Round-by-round notes on a 67-residue minibinder for a DUF4351 domain-containing protein

The target is a DUF4351 domain-containing protein from Cyanophyceae.

Target sequence: MVVLRESPWYQEILKEGLQQGLQQGLQQGQMQIVMRQLSRRLGEIPLDLRQQIEGLSEAEIDELLEASLTRFESLQDLRTWLTQANR

Starting binder: SLLAFLRSIFAEAASEELDEEVIDRLIERVRRYLERRGEYSPEAIESIVDDVRDILEEIRERARRSQ

A model of the two together, with the target as the first chain:
């Protein structure tokens, strides 16, 4: 069992926020929201999918957040959605 | 959009010293925004509100330790 805040990816986001100062670090808060909401619904998100999410445009991340709140039931739904976004 | 709204919340948080009153005010703005959209269940609204509060409190605590 891996908790979100023990994840190397999550720790790196928090570390970058602290190093960049309060103003810049708060920019990453919205990505933390996305990842927390996905984890609530799907469990731990594999590294490959997290990296794909980091590559999405702002509009695509917004759409992902909405989809995660309404449509996703499994990690396979997320994989399928990301495959369509990468076209 | 929700992401853009959330960005505006975090940007405003960066312009102020985060204390409990500021965090509460920002959280209520998030709640009102989600309620006005009318697209989310009460459970989804509360989960987002909880996550925003947790992140703002973590940022406040880490900023205090970094000082």

Every structure and every binding outcome below came from computation rather than the bench, so any of them could turn out to be wrong.

The first round put three swaps into the starting design: Ser1Gly, Asp51Asn and Arg62His. On the matter of this trio, binding was predicted to suffer, so the starting design stayed the baseline. Asp51, on the binder's third helix, had lain against the target's Arg36, hydrogen-bonded to its Gln37 and paired its charge with Arg40. Ser1 had hydrogen-bonded to the target's Asp62, while Arg62 had no lasting contact. The model gave no trustworthy placement for the new side chains. Asparagine has no charge to offer Arg40, which may be part of the loss, but three swaps moved together.

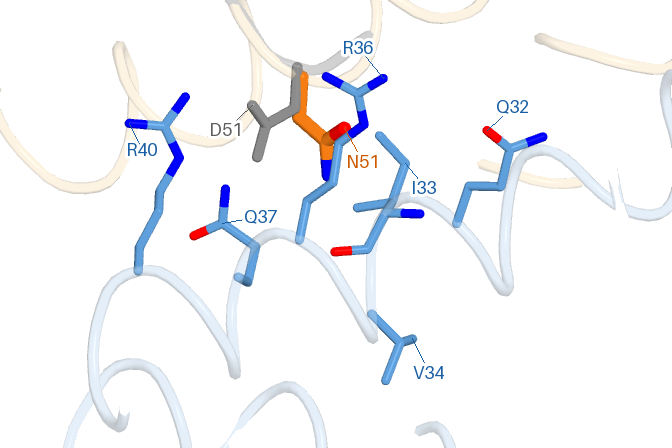
Asp51Asn modelled onto the earlier pose, with the target's Arg36, Gln37 and Arg40 among the residues drawn; old side chain gray, new one orange, target blue. The close-ups each come from a single predicted structure, whose polar contacts are dashed; the discussion ignores those that don't recur across predictions.

The next round changed four positions on the baseline: Leu3His, Leu6Thr, Asp54Trp and Glu58Trp. Variant Leu3His/Leu6Thr/Asp54Trp/Glu58Trp -> predicted affinity loss, and the baseline held. On the first helix, Leu3 had covered the target's Gln30, Glu58, Ile61 and Asp62, and Leu6 had sat on Ile33. On the third helix, the binder's Asp54 and Glu58 had both formed salt bridges to the target's Arg36. The variant's own contacts could not be read with any confidence. Tryptophan carries no negative charge, so losing both of Arg36's partners probably hurt, though the leucine swaps may have contributed.

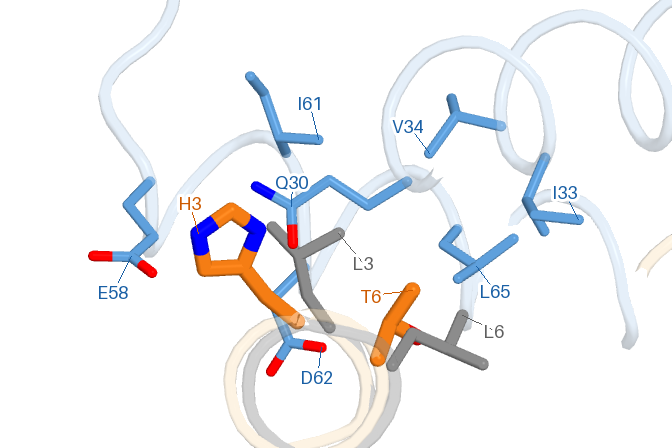
Leu3His and Leu6Thr modelled onto the earlier pose, with the target's Gln30, Ile33, Glu58, Ile61, Asp62 and Leu65 among the residues drawn.

Round three paired Glu16Phe, in a loop, with Ile55Val, on the third helix. The effect of the pair on binding was predicted to be highly favorable, and this variant became the new baseline. Ile55 had touched the target's Gly29, Gln32 and Ile33; Val55 kept Gln32 and Ile33 and exchanged Gly29 for Arg36. Position 16 had no lasting target contact before or after. Nothing in those contacts accounts for so large a gain, and the two swaps were not separated.

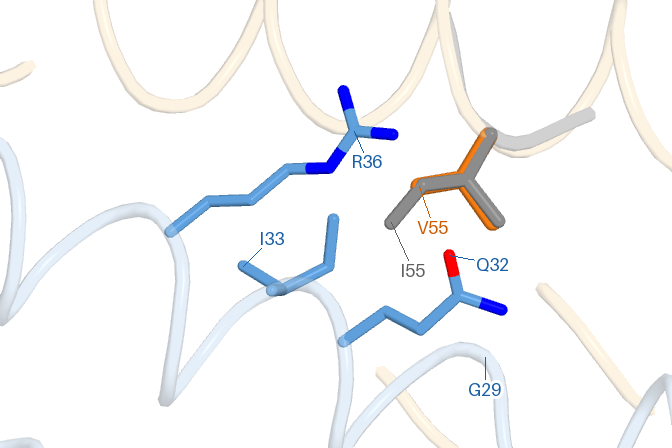
Ile55Val, with the target's Gly29, Gln32, Ile33 and Arg36 drawn.

Round four was a single swap on the third helix, Ala44Asp. On the matter of Ala44Asp, binding was predicted to suffer badly, and the baseline was kept. Ala44 had only grazed the target's Arg41, whereas Asp44 formed a salt bridge with it. Elsewhere Val55 regained contact with Gly29, and Leu3 lost its contact with Gln30. A new charge pair would normally look like a plus, so the contacts don't explain this one. It's a useful reminder that an extra salt bridge doesn't guarantee a better prediction.

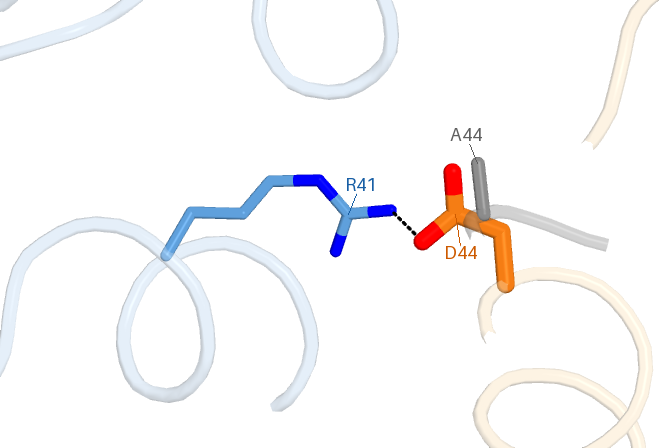
Ala44Asp, with the target's Arg41 drawn.

Round five was another single swap, Glu39Arg, in the loop before the third helix. Variant Glu39Arg -> predicted affinity gain, and it became the baseline. Glu39 had sat close to the target's Glu66, negative facing negative. Arg39 made only light contact with Glu66 and Thr70, but its charge is opposite to that of Glu66. Relief of the repulsion is the likely reason, and here no other swap muddies the picture.

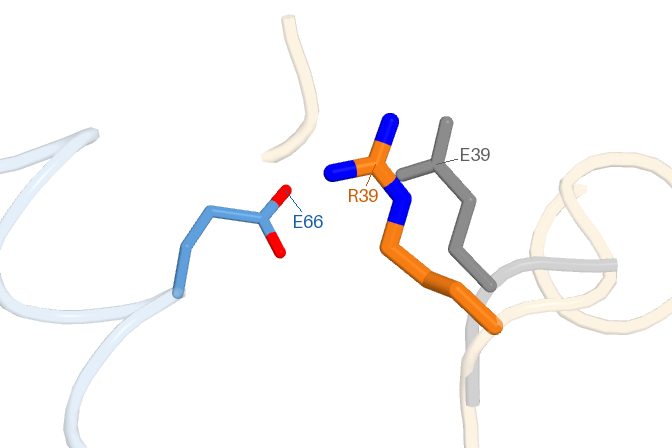
Glu39Arg, with the target's Glu66 drawn.

Round six went back to position 51 with one swap, Asp51Ser. The effect of Asp51Ser on binding was predicted to be strongly detrimental, so the baseline didn't move. The aspartate was still touching the target's Arg36, hydrogen-bonding to Gln37 and forming its salt bridge with Arg40. No reliable pose came out for the serine. Serine is smaller and uncharged, so the lost attraction to Arg40 is a reasonable suspect against this particular baseline.

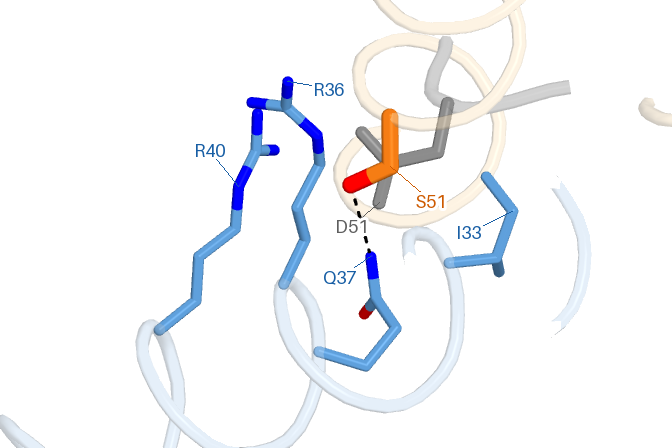
Asp51Ser, with the target's Ile33, Arg36, Gln37 and Arg40 drawn.

Round seven combined Leu6Phe, Ala14Val, Arg62Leu and Gln67Phe. On the matter of this foursome, binding was predicted to suffer, and the baseline stayed put. Phe6 kept the target's Ile33 and added Leu65. Val14 moved from Leu26 to Leu22. Leu62 brushed Gly21 where Arg62 had brushed Gly25, and Phe67 kept a light touch on Leu18 but gave up Leu14. Those contacts look about as good as the old ones, so they don't explain the loss, and no single swap can be blamed.

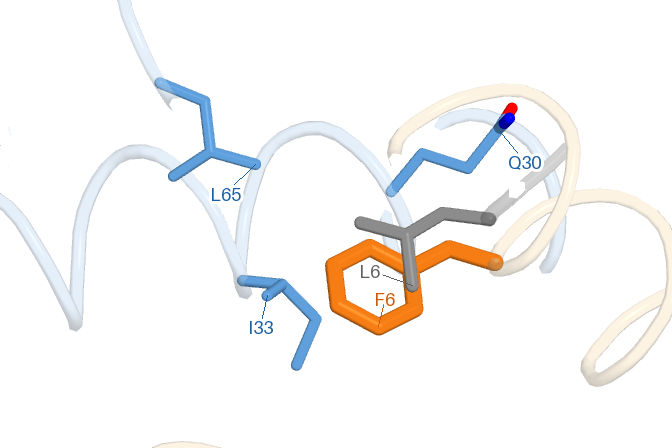
Leu6Phe, with the target's Gln30, Ile33 and Leu65 drawn.

Round eight made two swaps on the first helix, Leu6Ile and Phe10Leu. Variant Leu6Ile/Phe10Leu -> predicted affinity parity, and the baseline was retained. Ile6 sat on the target's Ile33 just as Leu6 had. Leu10 kept Gly29 and Gln30 but gave up Leu26 and Ile33, which Phe10 had also touched. Leu3's backbone gained a hydrogen bond to Gln30, and Arg7 gained one to Gln23 plus contact with Leu26. Against that, Ala14 and Ile59 both lost Leu26, and Val55 lost Arg36. Gains and losses seem roughly to cancel.

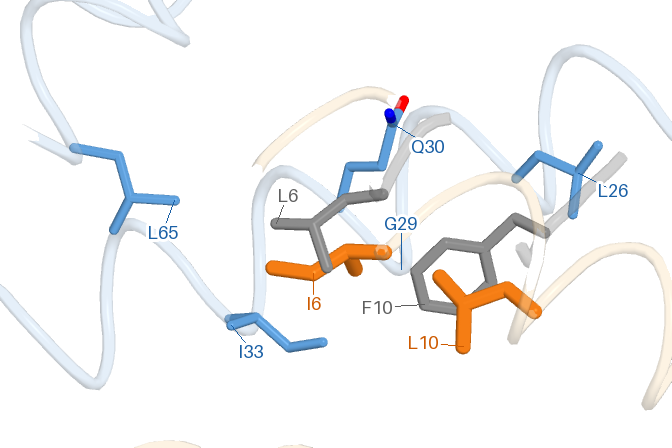
Leu6Ile and Phe10Leu, with the target's Leu26, Gly29, Gln30, Ile33 and Leu65 drawn.

Round nine combined Leu3Asp on the first helix with Ala63Leu on the third. The effect of the pair on binding was predicted to be severely detrimental, leaving the baseline as it was. Leu3 had covered the target's Gln30, Glu58, Ile61 and Asp62, with its backbone hydrogen-bonded to Asp62. Ala63 had only brushed Leu18. The variant's pose was too uncertain to read. Aspartate would put a negative charge beside the target's Glu58 and Asp62, which is probably unwelcome, although Ala63Leu was not tested separately.

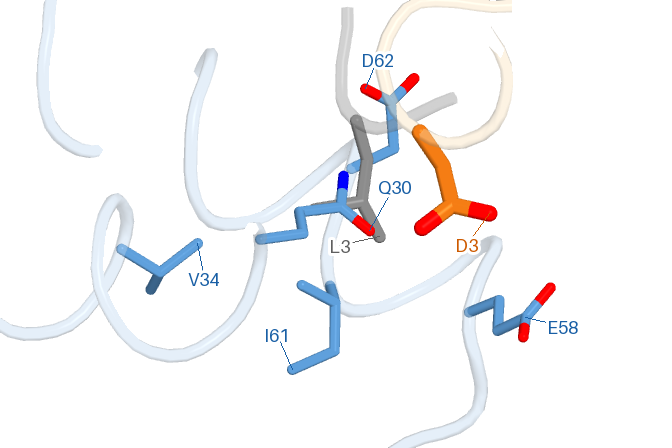
Leu3Asp, with the target's Gln30, Val34, Glu58, Ile61 and Asp62 drawn.

Round ten brought in Leu18Lys, Ser47His and Asp51Glu. On the matter of this trio, binding was predicted to suffer heavily, and the baseline survived. Leu18 had no lasting target contact. Ser47 had hydrogen-bonded to the target's Gln37 through both backbone and side chain, and had rested on Arg40. Asp51 was making its usual contacts with Arg36, Gln37 and Arg40. None of the replacements could be placed dependably. Glutamate keeps the negative charge but is longer, so charge alone was evidently not enough to rescue this combination; the extra size at 47 and 51 may have mattered.

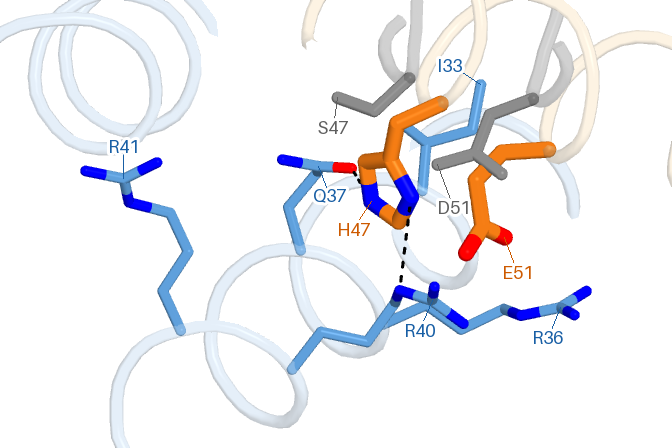
Ser47His and Asp51Glu, with the target's Ile33, Arg36, Gln37, Arg40 and Arg41 drawn.

Round eleven tried Leu3Arg, Arg37Met and Arg39Lys together. Variant Leu3Arg/Arg37Met/Arg39Lys -> large predicted affinity loss, with no change of baseline. Leu3 was in its usual place over Gln30, Glu58, Ile61 and Asp62 of the target, Arg37 on the second helix had a salt bridge to Glu66, and Arg39 lay lightly by Glu66 and Thr70. The new contacts were not resolved well enough to describe. A positive charge at position 3 might sound attractive near Glu58 and Asp62, but it sacrifices a greasy side chain beside Ile61, which may cost more.

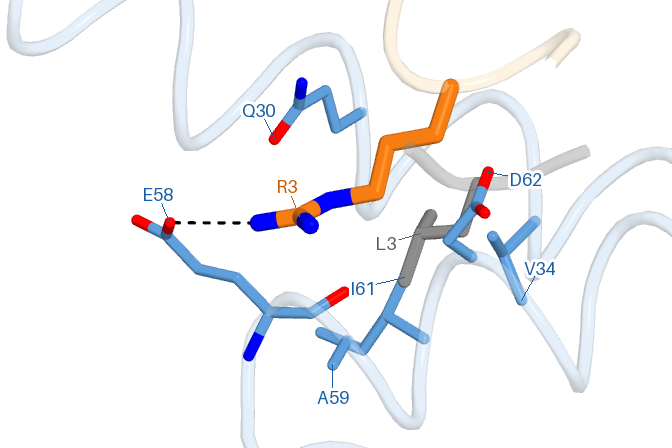
Leu3Arg, with the target's Gln30, Val34, Glu58, Ala59, Ile61 and Asp62 drawn.

Round twelve combined Leu18Phe, Asp51Tyr and Val55Asn. The effect of the three on binding was predicted to be very detrimental, and the baseline remained. Position 18 had no lasting contact to lose. Asp51 had its charge pair with the target's Arg40, and Val55 sat on Gln32, Ile33 and Arg36. The model was unsure where the new side chains went. Asparagine is a polar stand-in for valine against the oily Ile33, which is one plausible cost, but tyrosine at 51 is an equally open suspect.

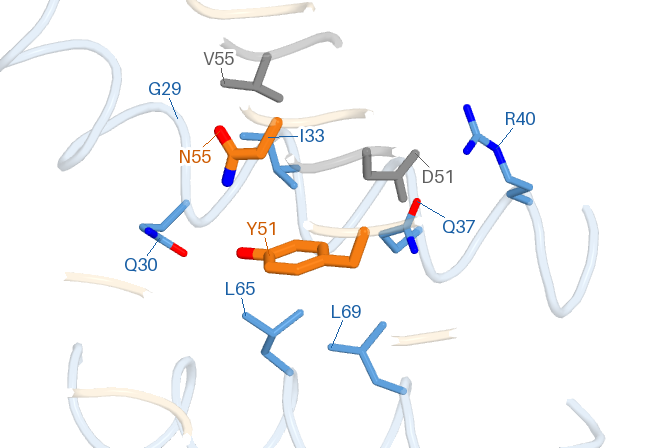
Asp51Tyr and Val55Asn, with the target's Gly29, Gln30, Ile33, Gln37, Arg40, Leu65 and Leu69 drawn.

Round thirteen paired Phe10Thr on the first helix with Tyr40Val in the loop before the third. On the matter of this pair, binding was predicted to suffer greatly, so the baseline carried on. Phe10 had covered the target's Leu26, Gly29, Gln30 and Ile33. Tyr40 had hydrogen-bonded to Glu66 and leaned on Glu66 and Leu69. No dependable pose was available for either replacement. Threonine is smaller and more polar than phenylalanine, and valine's side chain can't hydrogen-bond to Glu66; either could be behind the drop.

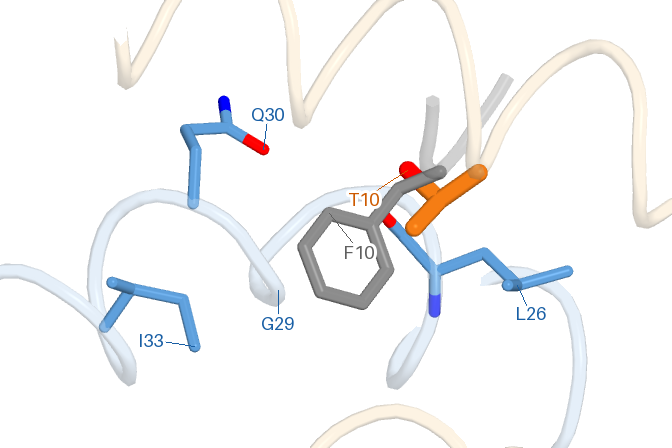
Phe10Thr modelled onto the earlier pose, with the target's Leu26, Gly29, Gln30 and Ile33 drawn.

Round fourteen combined Phe10Leu, Ser47Ala, Asp51Ser and Gln67Ser. Variant Phe10Leu/Ser47Ala/Asp51Ser/Gln67Ser -> predicted affinity gain, and it took over as the baseline. Leu10 kept the target's Gly29, Gln30 and Ile33 but not Leu26. Ala47 gave up the Gln37 hydrogen bonds and touched Arg41 instead. Ser51 lay against Ile33, Arg36 and Gln37, its side chain hydrogen-bonding to Gln37's backbone. Ser67 lost the light touches on Leu14 and Leu18. Leu3 gained a backbone hydrogen bond to Gln30 and contact with Leu65, and Arg7 a hydrogen bond to Gln23; Ala14 and Ile59 lost Leu26, and Val55 lost Arg36. Serine at 51 had done very poorly alone, so its surroundings seem to matter, but nothing here isolates which companion helped.

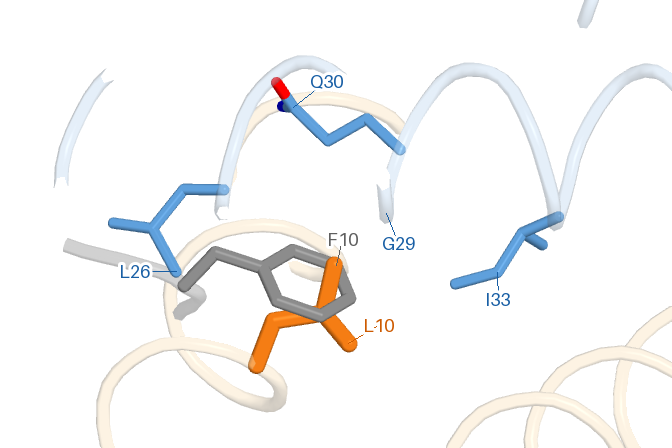
Phe10Leu, with the target's Leu26, Gly29, Gln30 and Ile33 drawn.

Round fifteen put Arg7Asn, Arg37Tyr, Ser51Tyr and Val55Leu on the new baseline. The effect of the four on binding was predicted to be severely detrimental, and the baseline stood. Arg7 had hydrogen-bonded to the target's Gln23 and Gln30 and lain along Leu26 and Gln30. Arg37 had its salt bridge to Glu66, Ser51 its hydrogen bond to Gln37's backbone, and Val55 its contacts with Gln32 and Ile33. The replacements had no trustworthy pose. Asparagine is much shorter than arginine and uncharged, so it probably can't replace Arg7's network, though the other three swaps share the suspicion.

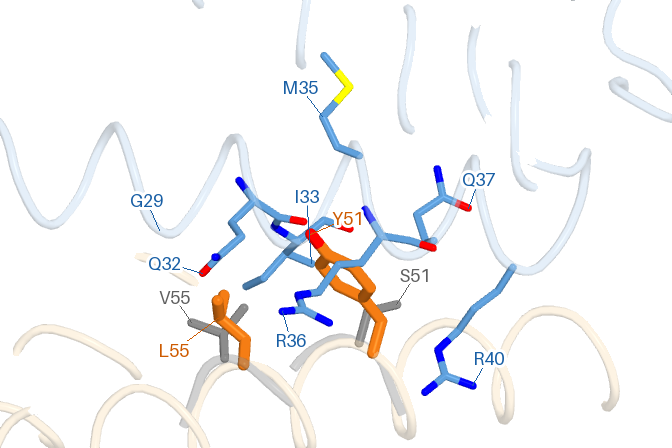
Ser51Tyr and Val55Leu modelled onto the earlier pose, with the target's Gln32, Ile33, Arg36, Gln37 and Arg40 among the residues drawn.

Round sixteen combined Ala11Arg, Ala14Tyr and Ile48Val. On the matter of this trio, binding was predicted to improve, and the variant became the baseline. Arg11 touched the target's Leu26, as Ala11 had. Ala14 had only skimmed Leu22, while Tyr14 covered Leu22, Gly25 and Leu26. Val48 kept Ile48's contacts with Gln37 and Leu69. Leu3 lost Leu65. The larger aromatic surface at 14 is the clearest new contact and may explain the gain, but the swaps weren't tested apart.

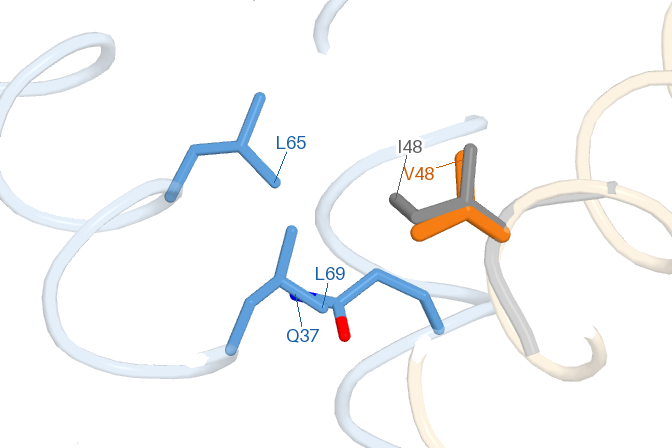
Ile48Val, with the target's Gln37, Leu65 and Leu69 drawn.

Round seventeen tried Leu2Met, Arg7Asn and Ser51Trp. Variant Leu2Met/Arg7Asn/Ser51Trp -> large predicted affinity loss, and the baseline was unchanged. Leu2 had rested on the target's Leu65. Arg7 had hydrogen bonds to Gln23 and Gln30 plus a salt bridge to the target's Glu58. Ser51 was still bonded to Gln37's backbone. Again, the new side chains had no pose worth interpreting. Tryptophan is far bulkier than serine and may not fit there, but losing Arg7's charge is just as plausible a cause.

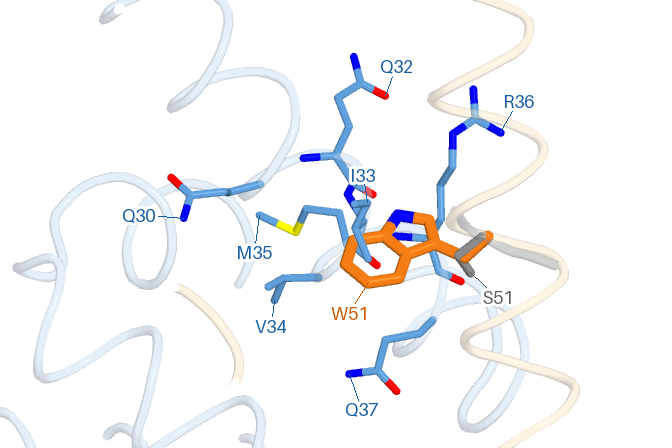
Ser51Trp modelled onto the earlier pose, with the target's Ile33, Arg36 and Gln37 among the residues drawn.

Round eighteen was a single swap on the first helix, Arg11Asn. The effect of Arg11Asn on binding was predicted to be neutral, so the baseline kept its arginine. Both side chains touched the target's Leu26 and nothing else. Arg11 had no charged partner on the target, which probably explains why losing its charge made little difference.

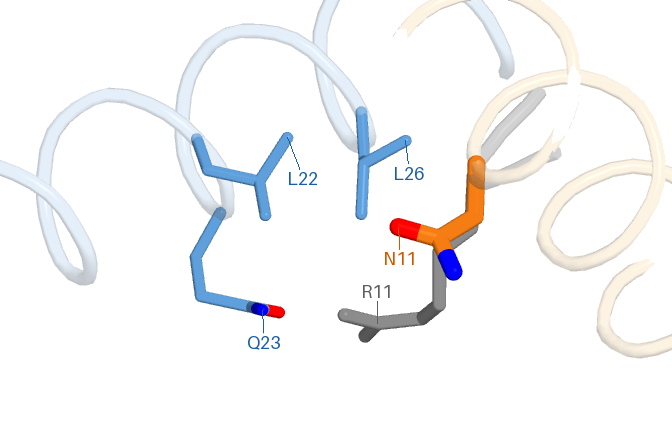
Arg11Asn, with the target's Leu22, Gln23 and Leu26 drawn.

Round nineteen combined Arg11Tyr, Arg37Gln, Val52Ala and Arg62Glu. On the matter of this foursome, binding was predicted to be essentially unaffected, and the baseline was not replaced. Tyr11 added the target's Leu22 to Leu26, and Ser51 gained a hydrogen bond to Arg40. In exchange, Gln37 lost the salt bridge to Glu66 and Ala52 barely reached Ile33, where Val52 had made firm contact. Position 62 had no lasting contact either way. The gains and losses may simply offset each other.

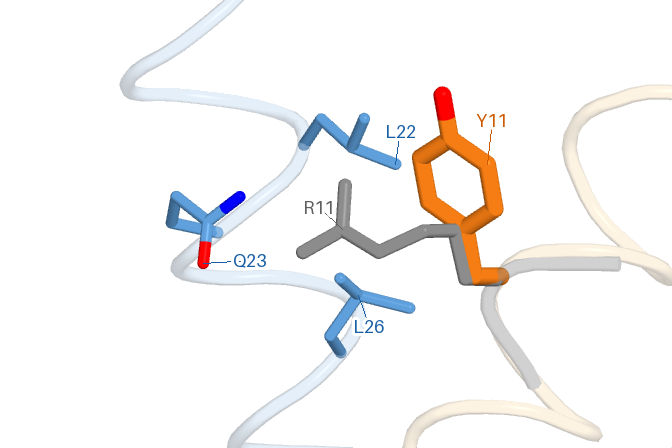
Arg11Tyr, with the target's Leu22, Gln23 and Leu26 drawn.

The overall best was therefore the round sixteen variant, predicted to bind far better than the starting design. It carries Phe10Leu, Ala11Arg, Ala14Tyr, Glu16Phe, Glu39Arg, Ser47Ala, Ile48Val, Asp51Ser, Ile55Val and Gln67Ser.

Final binder: SLLAFLRSILREAYSFELDEEVIDRLIERVRRYLERRGRYSPEAIEAVVDSVRDVLEEIRERARRSS

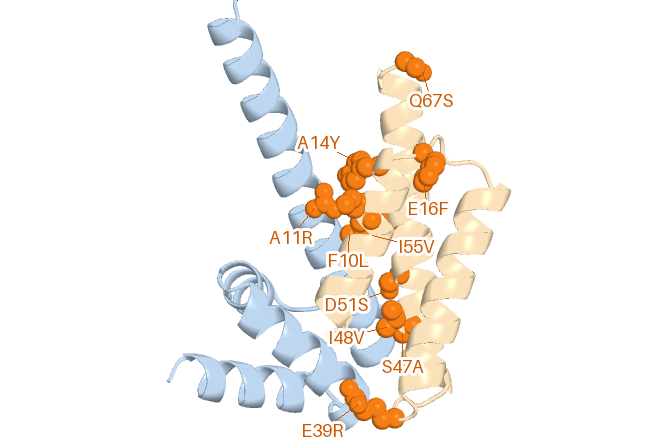
The whole final complex, target pale blue and binder pale orange, with the side chains that differ from the start as orange spheres.

So what does this target want from a binder, going by what the predictions favor? Along the first helix, mostly oily side chains. Leucine at 3 sits over the target's Gln30, Glu58, Ile61 and Asp62, and histidine, aspartate and arginine there all appeared in losing combinations. Positions 6 and 10 face Ile33 and its neighbors: leucine suits both, isoleucine at 6 looked tolerable, and threonine at either turned up only in losing sets. Position 7 favors arginine, which reaches Gln23, Gln30 and the target's Glu58; asparagine lost both times, always in company. Tyrosine at 14 covers Leu22, Gly25 and Leu26, while position 11 is forgiving.

Near the target's Glu66, go positive and avoid negative. Arginine at 39 is the best-supported choice, since it won as a lone swap. Arginine at 37 adds a salt bridge, though glutamine there was tolerated within a neutral set. Tyrosine at 40 contributes a hydrogen bond to Glu66 and contact with Leu69.

On the third helix, keep the acids at 50, 54 and 58 opposite the target's Arg36 and Arg40, and small oily residues at 48, 52 and 55 against Gln37, Leu69 and Ile33. Position 51 depends on context: aspartate worked early, serine only alongside other changes, and tyrosine or tryptophan only ever appeared in losing sets. Don't add charge just because a partner is nearby, as aspartate at 44 shows. The doubt stays wherever swaps traveled together, and single-swap tests at 3, 7, 14 and 51 would teach the most.